# Nanobody mutations against a bacterial carrier domain-containing protein

The target was a carrier domain-containing protein from bacteria.

Target sequence: MTLEQKIALLAETIETDSKNLILARSLDSLDEWDSLALISLIGMFSKSFGRNIPVETLKEFKTVQDIVNEMHE

Starting nanobody, numbered sequentially along the chain: QVQLVESGGGLVQAGDSLRLACAASGITLSEHNVGWFRQAPGKEREYIARIFVRRGRAYYADSVKGRYTISRDNAKNTAYLQMNSLKPEDTANYYCAAIDRDIAGLPGGIGFYWGQGTQVTVSS

Structure prediction before any mutation:
Amino acid sequence: MTLEQKIALLAETIETDSKNLILARSLDSLDEWDSLALISLIGMFSKSFGRNIPVETLKEFKTVQDIVNEMHE
Amino acid sequence: QVQLVESGGGLVQAGDSLRLACAASGITLSEHNVGWFRQAPGKEREYIARIFVRRGRAYYADSVKGRYTISRDNAKNTAYLQMNSLKPEDTANYYCAAIDRDIAGLPGGIGFYWGQGTQVTVSS
């Protein structure tokens, strides 16, 4: 999966424009970064990558890059 | 305890308007992202509108854009969904949700609260 495909999948998952998802961007600066985004990410990692990432790990993410780094099988 | 109660649903004709309300207790809605969702029978739940903690910013799904308006009244701790130009395909159970942005401050780490829903039925 290319970086562009990962960004598109993430944008769909948290329901934001892919233009908002610059790798260095702080997640706290996204209005969409909330508890619904966490739930949606848990579902996306399980469905698309077969990974069950603990919510406590997701809460430690600071940037878009942190999410993209985990988007692998 | 947190409670969200939706109201304002009913049976209306195509082209009519309805205003849904979501009254909250146990939380302060102005501190939460607030969303409206709908679910028609046999369909997946659709996230149709949300109002962000940052004042004045709202998002709408393409299916309702231009017809629906989300708002809130902080004094009444209530969110609203104004639905205009209703169509039969808008028939669904409508839910409000309060969604916490302070992820670290929540018991169990996730603050997502639902109401029981209010039914909207639009006849042709």

All structures and binding effects described here came from computation, and none was measured.

## 1. I103P and G109A

Judged against the starting design, the first reference, I103P with G109A conferred essentially no change in predicted binding. In the binder's CDR3, I103 had rested against target W33, D34, L38 and K59. Proline kept only L38 and K59, but both new residues formed backbone hydrogen bonds to K59. Binder G108 and I110 also reached target E56 and S35, respectively. Gains and losses may have balanced, and neither mutation was kept.

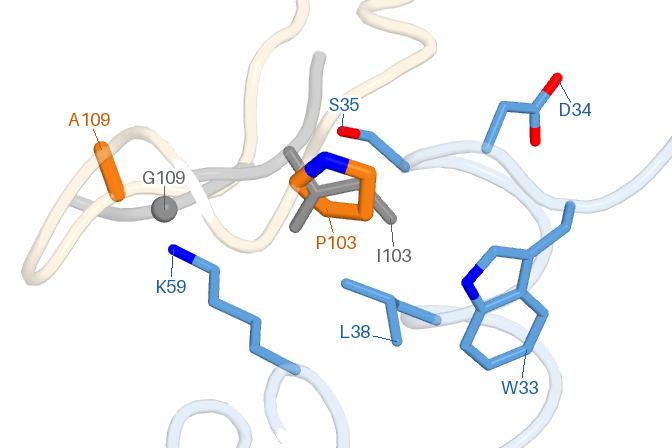
I103P and G109A with target W33, D34, S35, L38 and K59; old side chains are gray, new ones orange and target residues blue. Here and below, any dashes link polar atoms that lie close in one sampled model; the text follows the consensus of the predictions, so the two can differ.

## 2. E31T and I110N

When E31T and I110N were put into the binder, predicted affinity held. Neither position 31 in CDR1 nor position 110 in CDR3 made a lasting target contact before or after, which probably explains the indifference. The reference stayed.

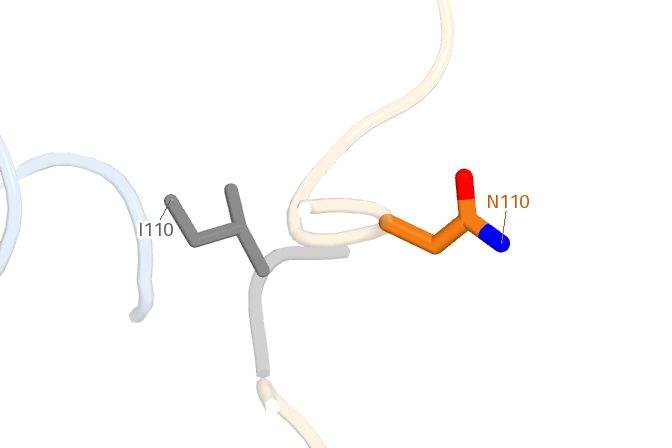
I110N, with the old binder laid onto the new pose and no target residue near enough to draw.

## 3. F52L and I99L

Following F52L and I99L, predicted affinity increased greatly, and this variant became the reference. In CDR2, L52 lay against target D31 and E32, as phenylalanine had. In CDR3, L99 kept target D34 and L36 but left S35.

Elsewhere, binder Y47 gained a hydrogen bond to target E15, and binder R50 gained a salt bridge to E15 and a hydrogen bond to the target's E32 backbone. Binder R57 lost its salt bridges to target D31 and E32, and binder R101 its bond to the target's W33 backbone. The leucines may have let R50 settle better among the acidic residues, but neither could be credited alone.

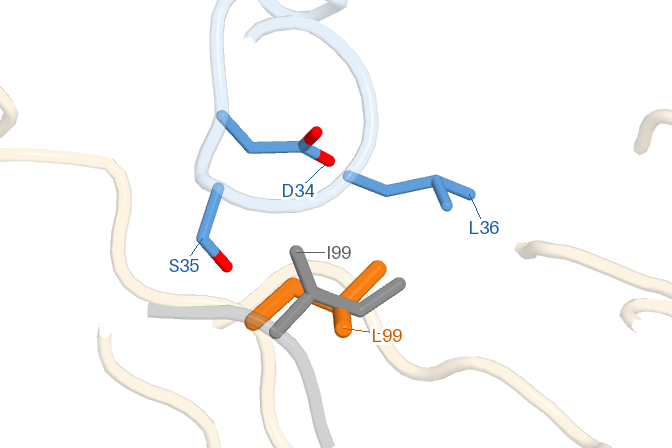
I99L with target D34, S35 and L36.

## 4. R50H and L52Y

Together, R50H and L52Y appeared highly detrimental to predicted binding and were dropped. Binder R50, in CDR2, had formed salt bridges with target E15 and D34 and hydrogen bonds to the backbone of I14 and E32. The variant could not be placed reliably on the target. Histidine, shorter and mostly neutral, probably could not sustain that network, although tyrosine beside target D31 and E32 may also have contributed.

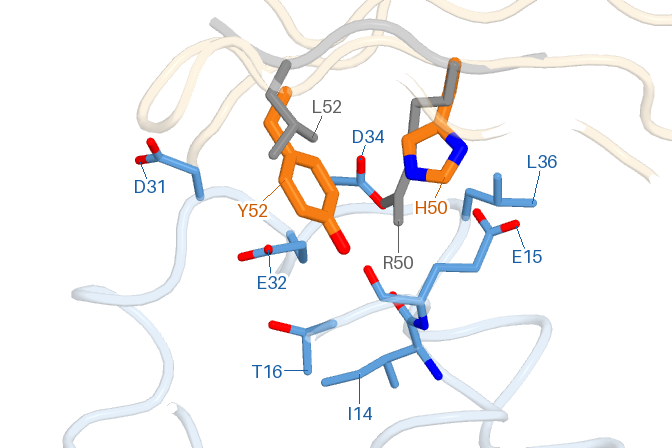
R50H and L52Y laid onto the earlier design's pose, with target I14, E15, T16, D31, E32, D34 and L36.

## 5. L99Y

Carrying L99Y, the binder was predicted to attach far less firmly, so leucine stayed. Tyrosine touched target S35 as well as D34 and L36, and several binder arginines found new contacts. However, binder N33, R50 and D100 lost hydrogen bonds to the target backbone at D31, E32 and S35, respectively. The large ring probably shifted the two surfaces enough to break these bonds, which need precise geometry.

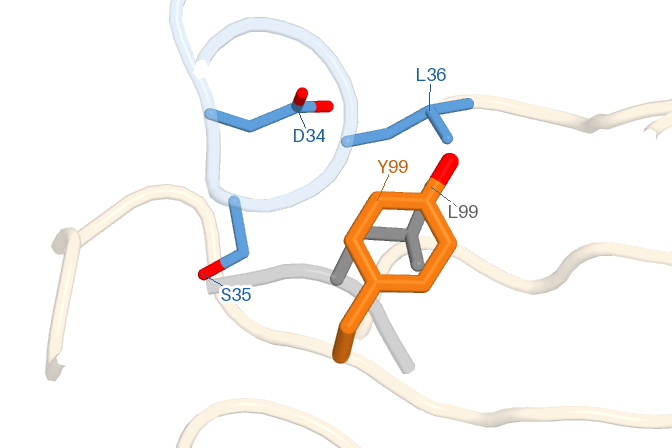
L99Y with target D34, S35 and L36.

## 6. R101I and G108L

With R101I and G108L, both in CDR3, predicted binding stayed put. Binder R101 had held target D31 through a salt bridge and a hydrogen bond and leaned on D34, whereas isoleucine only grazed that patch. Binder L108 lost glycine's backbone hydrogen bond to target K59. These contacts may have been dispensable, or offset by a new bond from binder R50 to the target's E15 backbone. Neither mutation was kept.

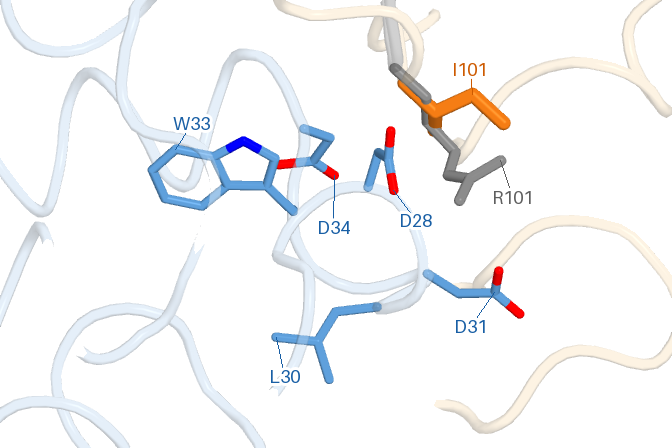
R101I with target D28, L30, D31, W33 and D34.

## 7. N33D

Judged against the reference, N33D conferred greatly diminished predicted binding and was discarded. In CDR1, N33 had hydrogen-bonded to target D34 and the backbone of D31; the variant had no dependable bound arrangement. Aspartate has nearly the same shape as asparagine but lacks its amide hydrogen-bond donor. It probably both broke those bonds and repelled the target's nearby carboxylates.

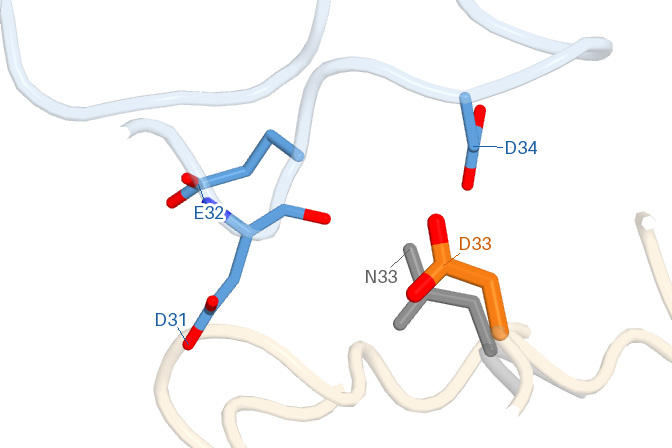
N33D laid onto the earlier design's pose, with target D31, E32 and D34.

## 8. L99V and R101M

When L99V and R101M were introduced, predicted affinity fell, and the reference stood. Valine touched target D34 and S35 but no longer reached L36. Methionine lay against target D31 without arginine's polar bonds, and binder G108 lost its bond to target K59. Since R101 had been replaced without evident cost in trial 6, the shorter side chain at 99 was the likelier cause, though it was not tested alone.

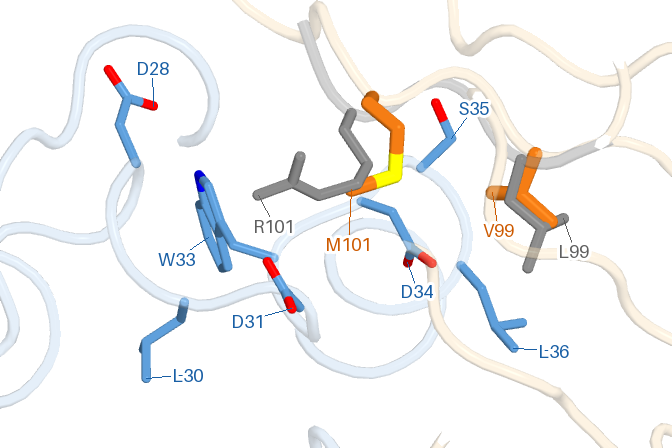
L99V and R101M with target D28, L30, D31, W33, D34, S35 and L36.

## 9. D100K

Following D100K, predicted affinity was maintained. This CDR3 residue hydrogen-bonded to target S35 through its backbone, and lysine preserved those bonds, which probably explains why reversing the charge mattered so little. Binder G109 lost a backbone bond to target K59 without apparent penalty. The reference retained D100.

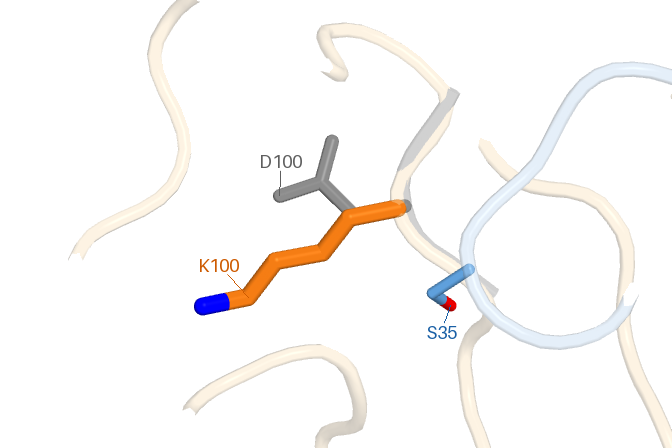
D100K with target S35.

## 10. R50M and G108H

The pair R50M and G108H appeared severely detrimental to modelled binding and was not kept. No convincing complex emerged, so new contacts could not be assigned. Methionine is long but uncharged, and could not replace arginine's salt bridges to target E15 and D34. That seemed a likelier cause than disturbing the bond from binder G108 to target K59, whose loss trial 6 had tolerated.

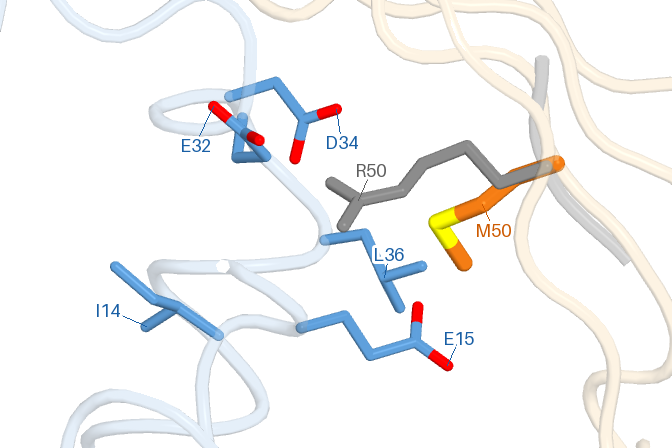
R50M laid onto the earlier design's pose, with target I14, E15, E32, D34 and L36.

## 11. I103R

Carrying I103R, the binder was expected to attach about as firmly as the reference, which stayed in place. Arginine still lay against target W33 and K59, and added a salt bridge to D28 and hydrogen bonds to the backbone of K59 and F61. It also approached the like-charged target K62, while binder L99, G108 and I110 lost contacts with target L36, K59 and L38, respectively. These costs plausibly cancelled the gains.

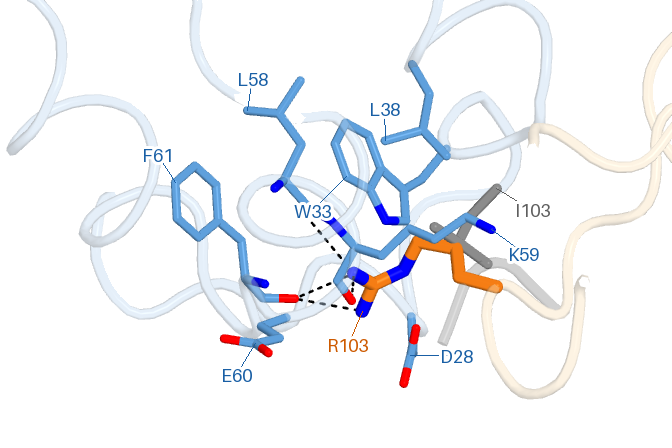
I103R with target D28, W33, L38, L58, K59, E60 and F61.

## 12. R50I and G111S

With R50I and G111S, predicted binding went down sharply, and both were dropped. The variant's position on the target was uncertain. Isoleucine offered neither the charge nor the hydrogen-bond donors of binder R50, consistent with the earlier losses there. However, G111 in CDR3 had made a backbone hydrogen bond to target S35, and adding a side chain may have done separate harm.

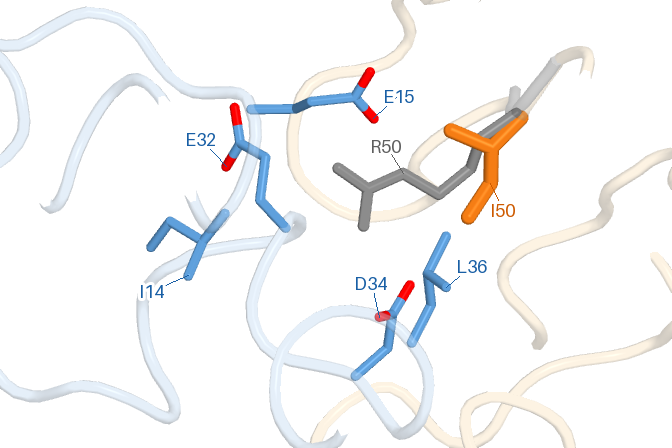
R50I laid onto the earlier design's pose, with target I14, E15, E32, D34 and L36.

## 13. I110D

Judged against the reference, I110D conferred improved predicted binding and was carried forward. Unlike in the starting design, binder I110 had been resting on target S35, L38, I39 and V55. Aspartate merely brushed S35, and binder G108 and G109 lost their backbone bonds to target K59. The contacts did not explain the improvement, which came despite the loss of hydrophobic packing.

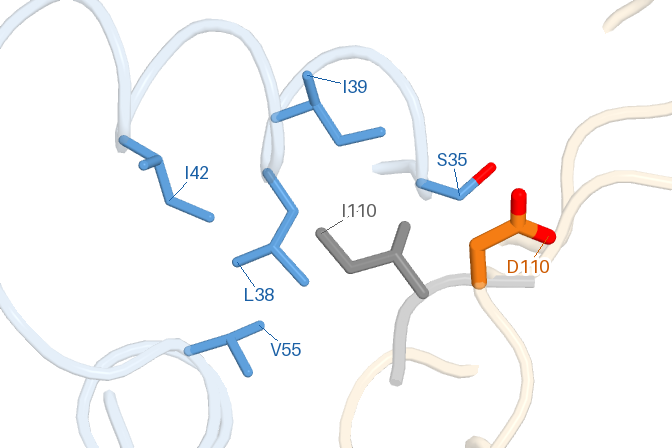
I110D with target S35, L38, I39, I42 and V55.

## 14. Y59T and R101N

When Y59T and R101N were put into the binder, predicted affinity fell, so neither was kept. In CDR2, Y59 had spanned target E15 and E32, hydrogen-bonding to both; threonine reached only E15. Binder N101 lacked arginine's salt bridge to target D31.

Although binder R57 gained a salt bridge to target E32, binder R50 lost its own to target E15, and binder L99 left target L36. The combined losses may have been responsible, but the two mutations could not be separated.

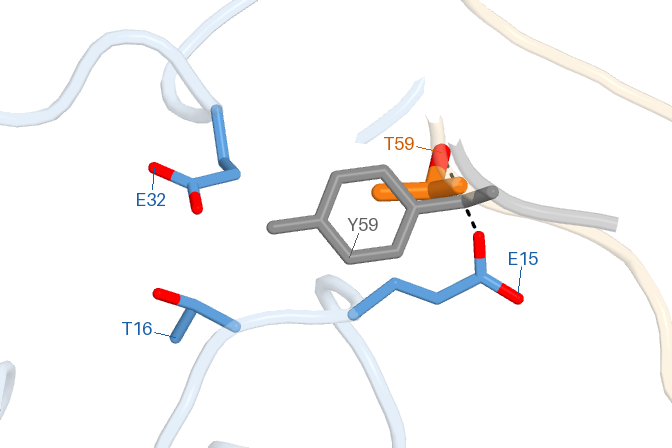
Y59T with target E15, T16 and E32.

## 15. H32Y and G108S

Following H32Y and G108S, computed affinity increased, and the variant became the reference. Neither position 32 in CDR1 nor position 108 in CDR3 touched the target consistently, before or after, so the contacts offered no explanation. An effect on loop shape was possible, since position 32 adjoins binder N33 and serine is less flexible than glycine.

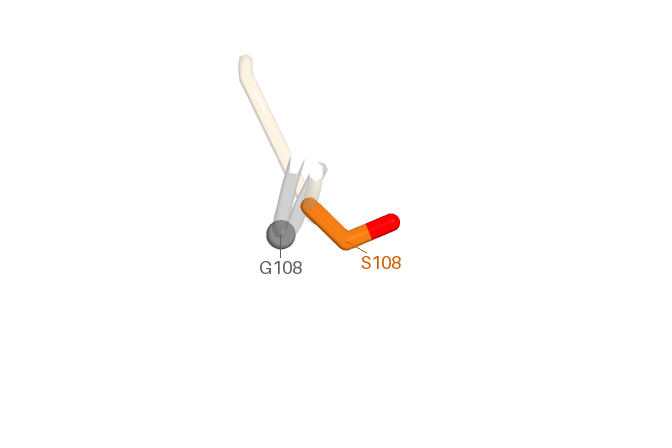
G108S, with no target residue near enough to draw.

## 16. F112V

F112V appeared detrimental to predicted binding, and phenylalanine was retained. Its ring, in CDR3, had covered S35, L36 and I39 on a target helix. Valine only skimmed S35 and I39, and binder R101 also stopped packing against target D34. Valine was probably too small to cover this largely nonpolar surface.

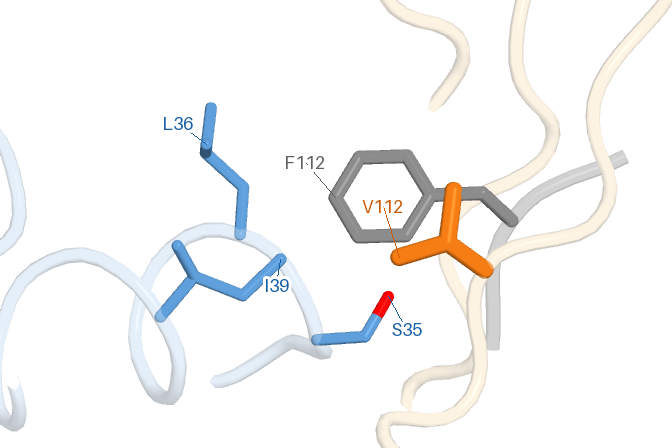
F112V with target S35, L36 and I39.

## 17. Y59L and D110G

Carrying Y59L and D110G, the binder was predicted to attach with about equal firmness, leaving the reference unchanged. Leucine stayed against target E15 but lost E32, while glycine gave up a marginal contact with target S35. Binder R57 gained a salt bridge to target E32 and binder R50 reached target L36, perhaps compensating. In this combination, neither the tyrosine nor the aspartate seemed essential.

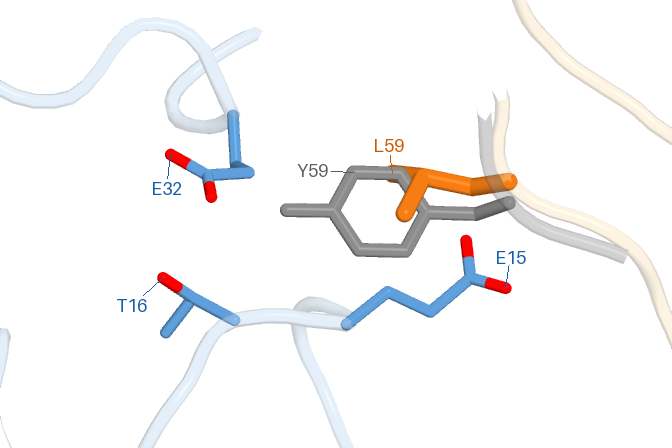
Y59L with target E15, T16 and E32.

## Final design and what the target wanted

The best design came from trial 15. It carried H32Y, F52L, I99L, G108S and I110D, and was predicted to bind far better than the start, with a confidently modelled interface.

Final sequence: QVQLVESGGGLVQAGDSLRLACAASGITLSEYNVGWFRQAPGKEREYIARILVRRGRAYYADSVKGRYTISRDNAKNTAYLQMNSLKPEDTANYYCAALDRDIAGLPSGDGFYWGQGTQVTVSS

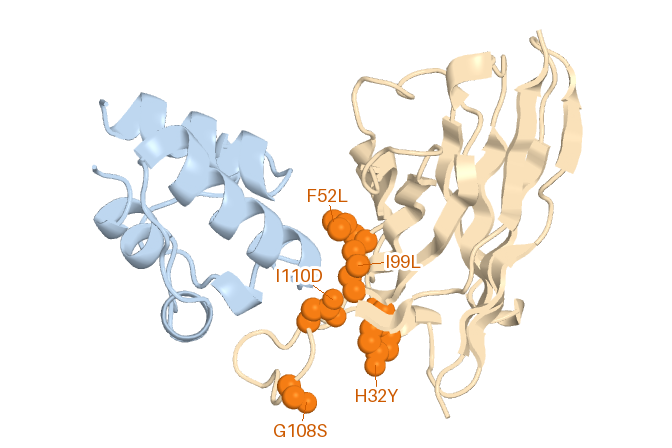
The final complex, with the target pale blue, the binder pale orange and side chains that differ from the start as orange spheres.

The predictions favored hydrogen-bond donors and well-placed positive charge against the target's acidic loop residues E15, D31, E32 and D34. Binder N33 and R50 appeared central: aspartate at 33 was very costly, as was every variant lacking R50, though each of those carried a second mutation. Extra positive charge at binder 100 or 103 brought no clear benefit.

Around target S35, L36 and I39, the predictions favored nonpolar side chains of suitable size: phenylalanine at binder 112 and leucine at 99, the latter introduced together with L52. Framework F37 and Y47 also covered target L36, while the backbones of binder D100 and G111 held target S35. Binder positions 103, 108 and 110 were more permissive, and 110 did not need to be hydrophobic.

The predictions argued against an acid at binder 33, replacing R50, tyrosine and possibly valine at 99, a small side chain at 112, and shortening Y59 and R101 together.